User: The target is a WYL domain-containing protein from Bacillaceae: MNKLLLQSINQQKRLYIIYLSNTNQITKRMIRVIRINEDRVLAYCYFKQKFRIFKLENILAVEPVREHFGA

The starting nanobody, our first template, is: EVQLQASGGGFVQPGGSLRLSCAASGYPVSRYTTGWFRQAPGKEREFVSAIKAGSDGNTYYADSVKGRFTISRDNSKNTVYLQMNSLRAEDTATYYCAPSLRALLKVGTDLESYWGQGTQVTVSS

Predicted complex (target, then binder):
Amino acid sequence: MNKLLLQSINQQKRLYIIYLSNTNQITKRMIRVIRINEDRVLAYCYFKQKFRIFKLENILAVEPVREHFGA
Amino acid sequence: EVQLQASGGGFVQPGGSLRLSCAASGYPVSRYTTGWFRQAPGKEREFVSAIKAGSDGNTYYADSVKGRFTISRDNSKNTVYLQMNSLRAEDTATYYCAPSLRALLKVGTDLESYWGQGTQVTVSS
């Protein structure tokens, strides 16, 4: 399991994903990964404030949410 | 392991054209989604285009590039292309290609390093 995903699962670290929706829209979403199965991700979606299932094939990019301050 | 090599970048005047290539290894482009992304200095990486797996190979574009960019693939060369027409200064960026998370997790790829070096596109008058 990739380190970034494990940190989201185990330490509740937030991630940004670029996701292709069933309506053919590209969206950026902030999530916290709960678990990953075969070809799907169960995650909490911060924008919708609910748990959602995302298809792994439609997750086009994953990046950590940066929480650093300059000073 | 998944490896992607983006190439075909260069310097071009506004209104010009370039064709980028993404040679993939470690996964078949015919069975996984592949996307193009770009990152300008000081900005976050943004989505450009994607082509889905399957016989119909549905394509998707960011609004900023619709009508100007065309994504395609050649399954026999395991390569995805991005034809960029009517280029503008705001298209200046390093361009990267990547498969969907499904492909990356199937082979255990490091999510920090698989982006590669990318290919620089510079559009300037």

How does it sit?

Model: CDR3 lies along target L56 to V62 and reaches target N2, L4 and L5. Framework F37 and F47 cover target I18, I26, L60 and A61, while framework E44 and R45 form salt bridges with target K28 and E63. Numbering is sequential along each chain. All structures and binding effects here are computed, not measured.

User: Binder L101 touches target L56, I59 and V62. What does L101Q do?

Model: Predicted affinity is lower. Glutamine keeps the backbone hydrogen bond to target I59 and bonds to N2, but leaves L56. This greasy patch probably prefers a nonpolar side chain.

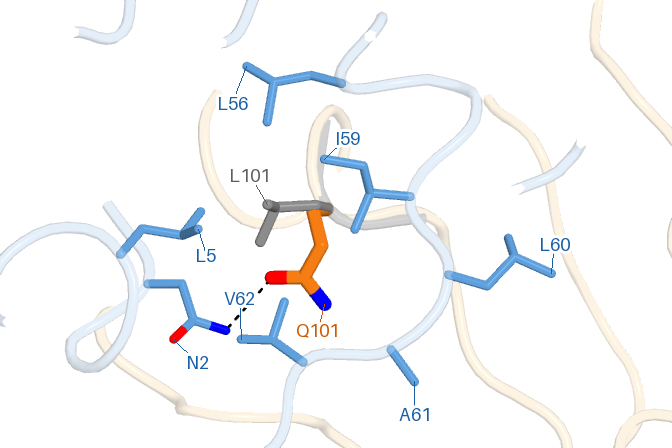
L101Q near target N2, L56, I59 and V62, with the old side chain gray, the new orange and target residues blue. Throughout, dashed lines are the polar contacts of just the one model drawn; only those that persist from model to model count as bonds in the text.

User: And R102F? The arginine rests against target L56 and E57, with a backbone bond to L56.

Model: The predicted effect is negative. Phenylalanine keeps both neighbors but loses the bond; a ring may suit this acidic area poorly.

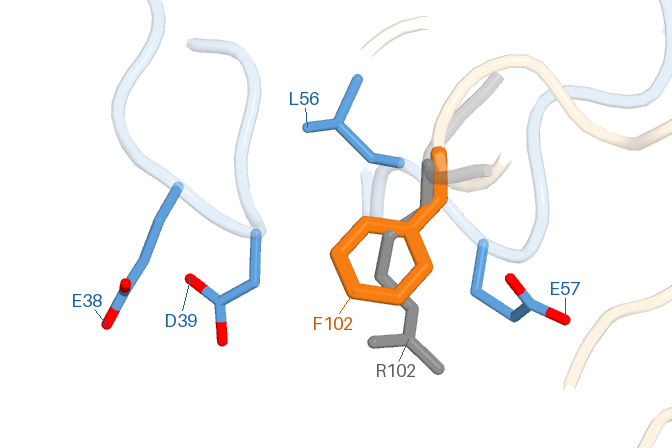
R102F beside target D39, L56 and E57.

User: Binder T33 hydrogen-bonds to target E57, which binder S100 also touches. What about T33P/S100K/L101V?

Model: Predicted binding is greatly reduced. No reliable pose emerges, so contacts cannot explain it or single out a swap.

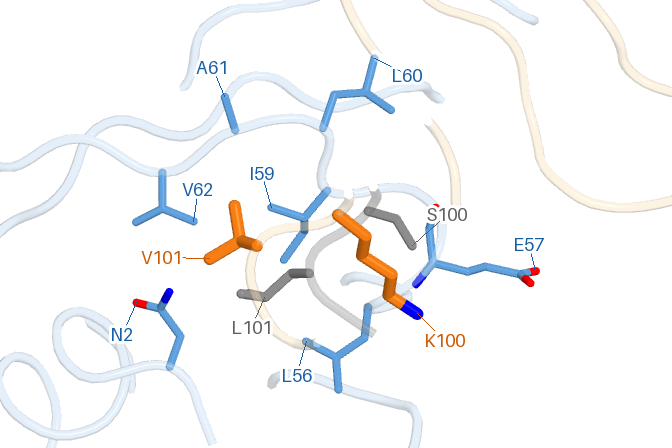
L101V and S100K near target L56, E57 and I59.

User: How does A53L/R102Y/T109I fare? Binder A53 grazes target E57, and binder T109 makes a backbone bond to target N2.

Model: This design has lower predicted affinity. Binder L53 and Y102 preserve the old contacts, but I109 loses target N2, which may contribute.

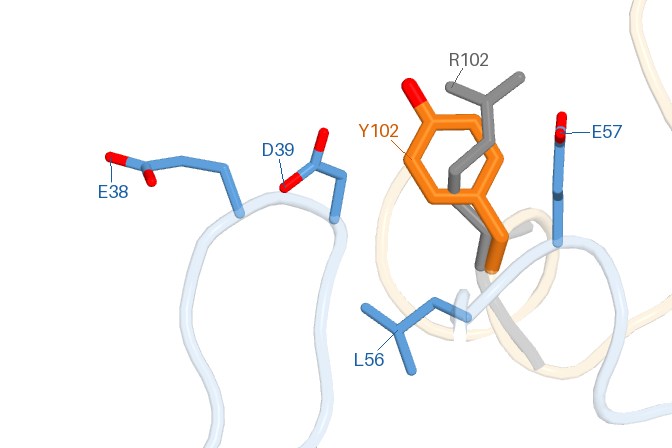
R102Y beside target D39, L56 and E57.

User: Binder A50 skims target L60, K52 meets target L20 and N58, and L105 covers target L5 and L56. What about A50L/K52D/L105P?

Model: The predicted effect is strongly negative, with no dependable pose to interpret. Aspartate might repel target E57, or proline might distort CDR3.

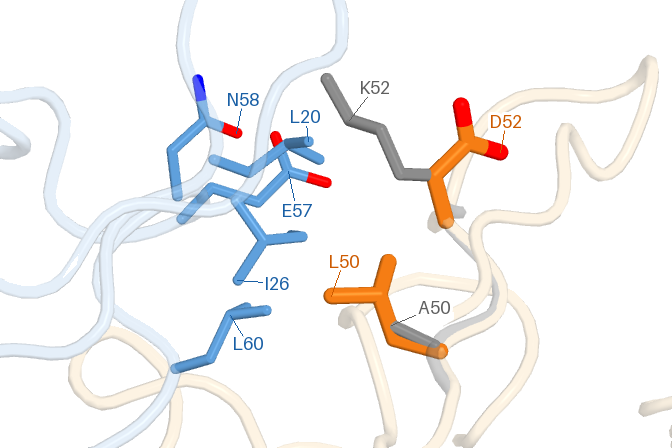
K52D and A50L, overlaid on the template's pose, near target L20, N58 and L60.

User: Binder L111 lies against target N2 and L4. What happens with T33N/R102H/L111T?

Model: Predicted binding is reduced. Binder N33 bonds to target E57's backbone and meets L60, but H102 retains only packing against target L56, and T111 hardly reaches the target. Those losses may outweigh the gain.

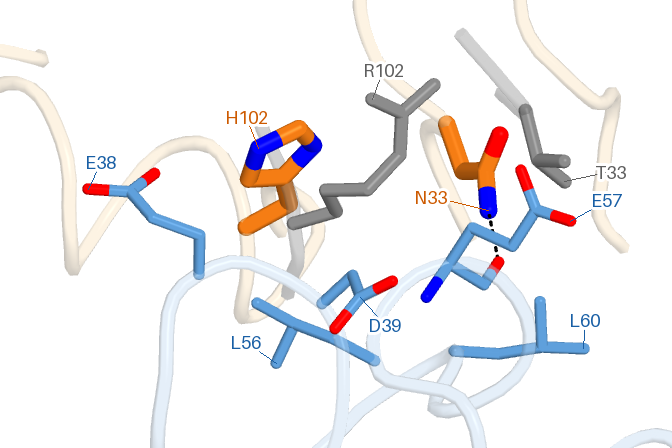
R102H and T33N near target L56, E57 and L60.

User: And T33K/L101V/R102N, at three positions facing target L56 to V62?

Model: Predicted affinity is higher, and this becomes the template. Binder K33 lies across target L20 and L60 and bonds to N58 and E57's backbone. V101 trades target L56 for A61, while N102 keeps its neighbors but loses the backbone bond. Lysine's long carbon stem and charged tip plausibly suit this mixed surface, though no swap is isolated.

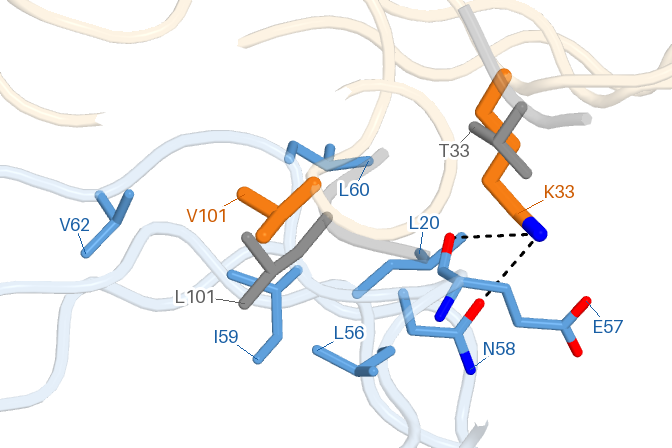
L101V and T33K near target L20, N58, I59 and L60.

User: Binder D110 grazes target N2, and L111 now touches target N2, L4, L5 and V62. What does K33T/D110I/L111E do?

Model: Predicted affinity is far lower. Binder T33 and I110 only brush the target, and E111 makes no lasting contact. Shortening the lysine and putting charge against a hydrophobic patch could both hurt.

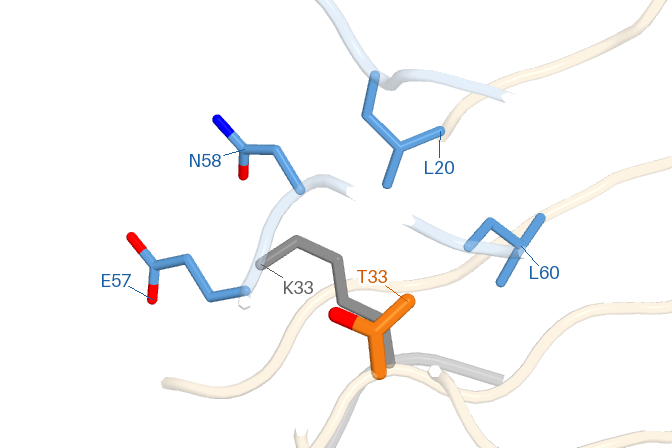
K33T near target L20, E57, N58 and L60.

User: What of L105F/T109V/Y114V? Binder L105 touches target N2, L5 and L56; T109 bonds to target N2, and Y114 to target V62's backbone.

Model: Predicted binding is sharply reduced. F105 additionally reaches target M1 and I36, but neither valine keeps its predecessor's hydrogen bond. The extra packing apparently cannot compensate.

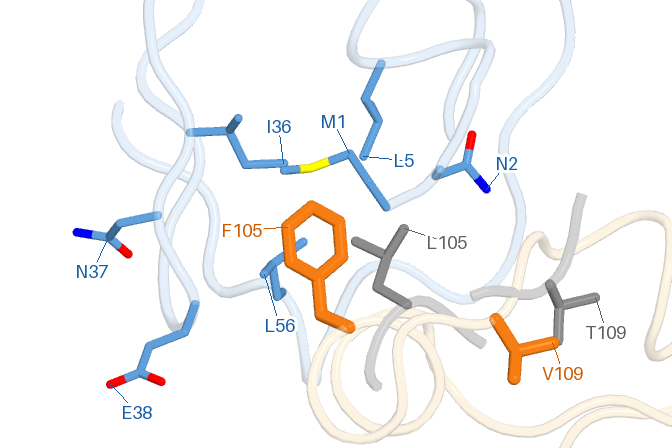
L105F and T109V near target M1, N2, L5 and I36.

User: And D110L alone, where the aspartate just skims target N2?

Model: Its predicted effect is negative. Leucine only grazes target M1, binder T109 loses its bond to target N2, and binder V101 loses packing. Aspartate may help shape the loop.

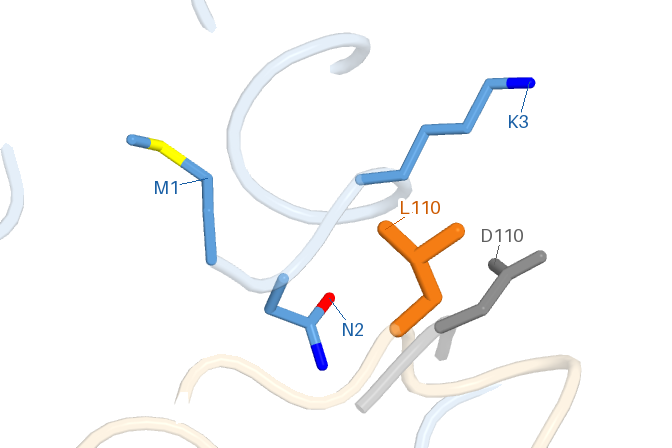
D110L near target M1, N2 and K3.

User: Binder V101 contacts target I59, A61 and V62. What does V101L do?

Model: Predicted binding is improved, so the template now carries leucine alongside K33 and N102. Leucine reaches target L56 again, and binder N102 gains a backbone bond to that residue. The longer side chain probably seats the loop better.

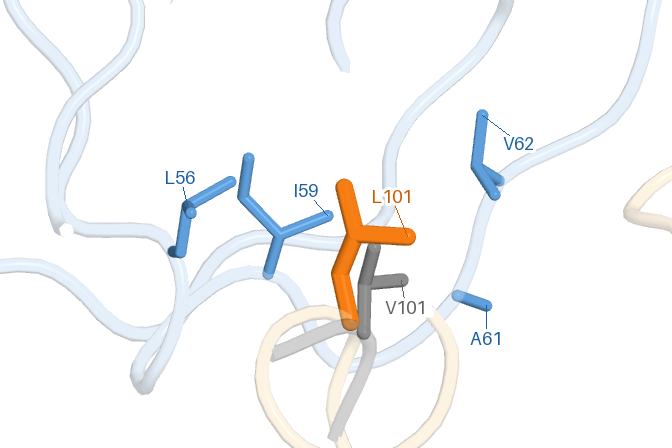
V101L near target L56, I59, A61 and V62.

User: Binder K33 now also forms a salt bridge with target E57, and binder E112 touches target L4. How about K33T/T109L/E112N?

Model: The design has much lower predicted affinity. L109 and N112 keep the old contacts, but T33 gives up the salt bridge and target L20 and N58. That suggests the lysine matters, although binder L111 and Y114 also lose contacts.

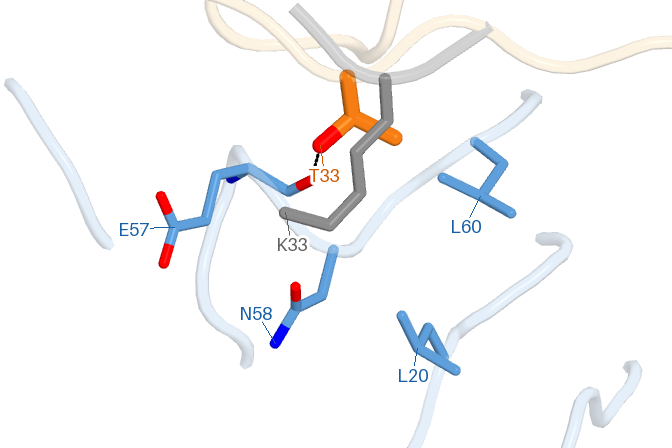
K33T beside target L20, E57 and N58.

User: What does L111P do where leucine sits among target N2, L4, L5 and V62?

Model: It has a large negative predicted effect. Proline keeps only target N2, and binder N102, T109 and Y114 lose hydrogen bonds. It probably both uncovers the hydrophobic patch and bends the loop.

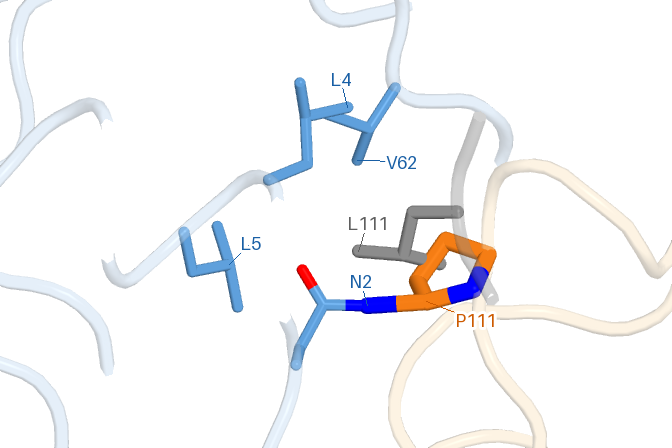
L111P near target N2, L4, L5 and V62.

User: And K33D/T109R/L111H, changing the partners of target E57, N2 and that patch?

Model: Predicted binding is greatly reduced. Binder D33 and H111 scarcely meet the target, and R109 has no stable contact. Repulsion between aspartate and target E57 may add to the lost packing.

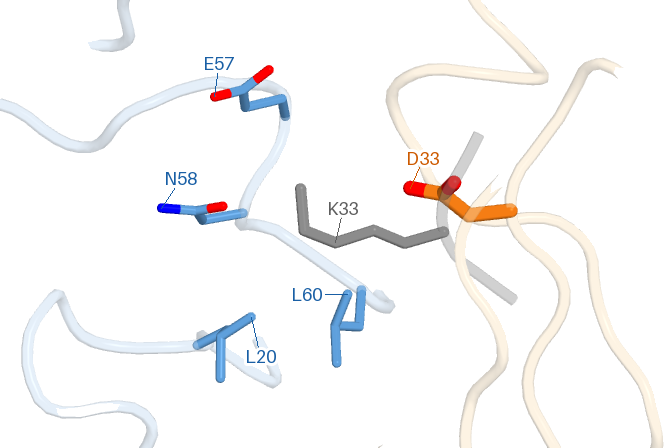
K33D near target E57, N58 and L60.

User: Binder P99 grazes target L60, N102 touches target L56 and E57, and Y114 bonds to target V62. What about P99W/N102K/Y114T?

Model: Predicted affinity is far lower. K102 gains a salt bridge with target D39, but T114 loses contact, W99 adds little, and binder F47 leaves target I18 and L60. Bulky tryptophan might disturb that framework packing.

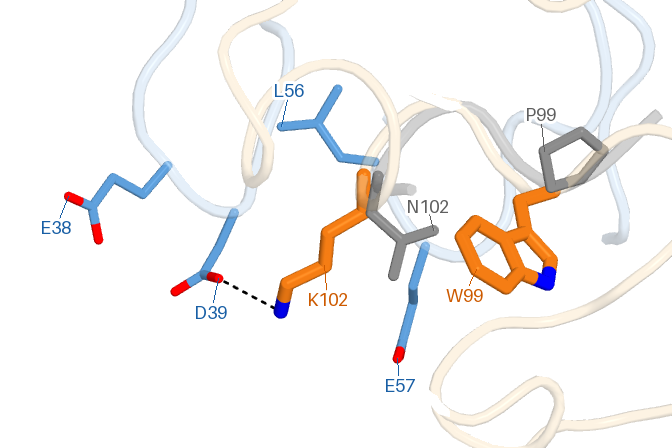
N102K and P99W with target D39, L56 and E57.

User: Binder N58 has no lasting target contact, while K33 and N102 both meet target E57. How does K33T/N58S/N102R fare?

Model: The predicted effect is negative. Binder R102 forms salt bridges with target D39 and E57, while T33 bonds to target E57 but misses target L20 and N58. The new charge pairs seem not to offset the losses.

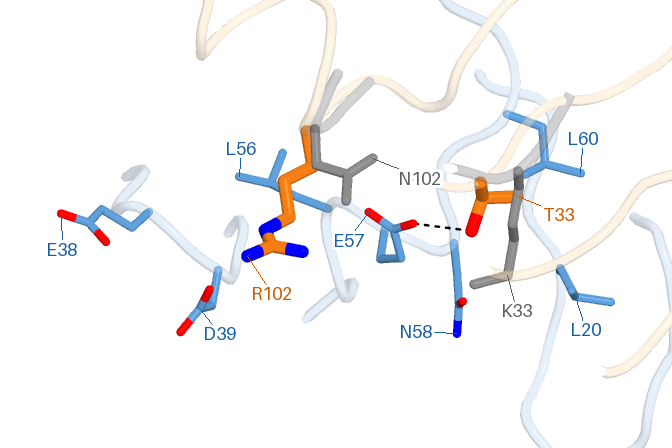
K33T and N102R near target L20, D39, E57 and N58.

User: And L111V, at the leucine touching target N2, L4, L5 and V62?

Model: Predicted binding is reduced. Valine keeps target N2 and L4 but loses L5 and V62. Though nonpolar, it appears too short to span the patch.

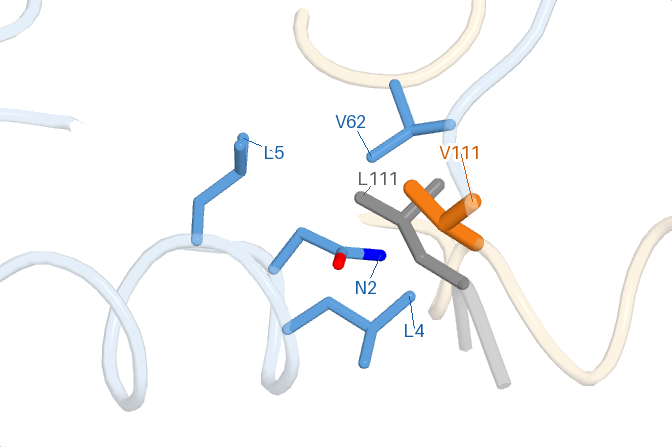
L111V near target N2, L4, L5 and V62.

User: Which design is best overall?

Model: The template carrying T33K/R102N, with far higher predicted affinity than the start and a confidently modelled interface: EVQLQASGGGFVQPGGSLRLSCAASGYPVSRYKTGWFRQAPGKEREFVSAIKAGSDGNTYYADSVKGRFTISRDNSKNTVYLQMNSLRAEDTATYYCAPSLNALLKVGTDLESYWGQGTQVTVSS

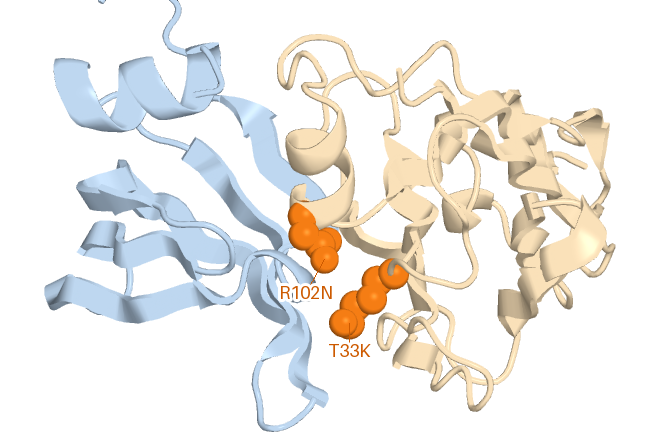
The final complex, target pale blue and binder pale orange, with T33K and R102N as orange spheres.

User: What does this target want from a binder?

Model: The predictions favor leucine at binder 101 and 111, long and nonpolar enough to reach target L56 and I59, and target L4, L5 and V62, respectively. Single swaps support both. They also favor lysine at 33, spanning target L20 and L60 to reach E57 and N58, together with asparagine at 102, though neither is tested alone.

Binder F37, F47 and L105 supply further hydrophobic packing, E44 and R45 supply salt bridges, and Y60, T109 and Y114 supply hydrogen bonds. D110 is worth keeping despite little contact.

The predictions disfavor shorter or polar residues at 101 and 111, proline at 111 and phenylalanine at 102. Designs with other rings at 102, or that give up K33, also fare worse, although accompanying swaps may share the blame.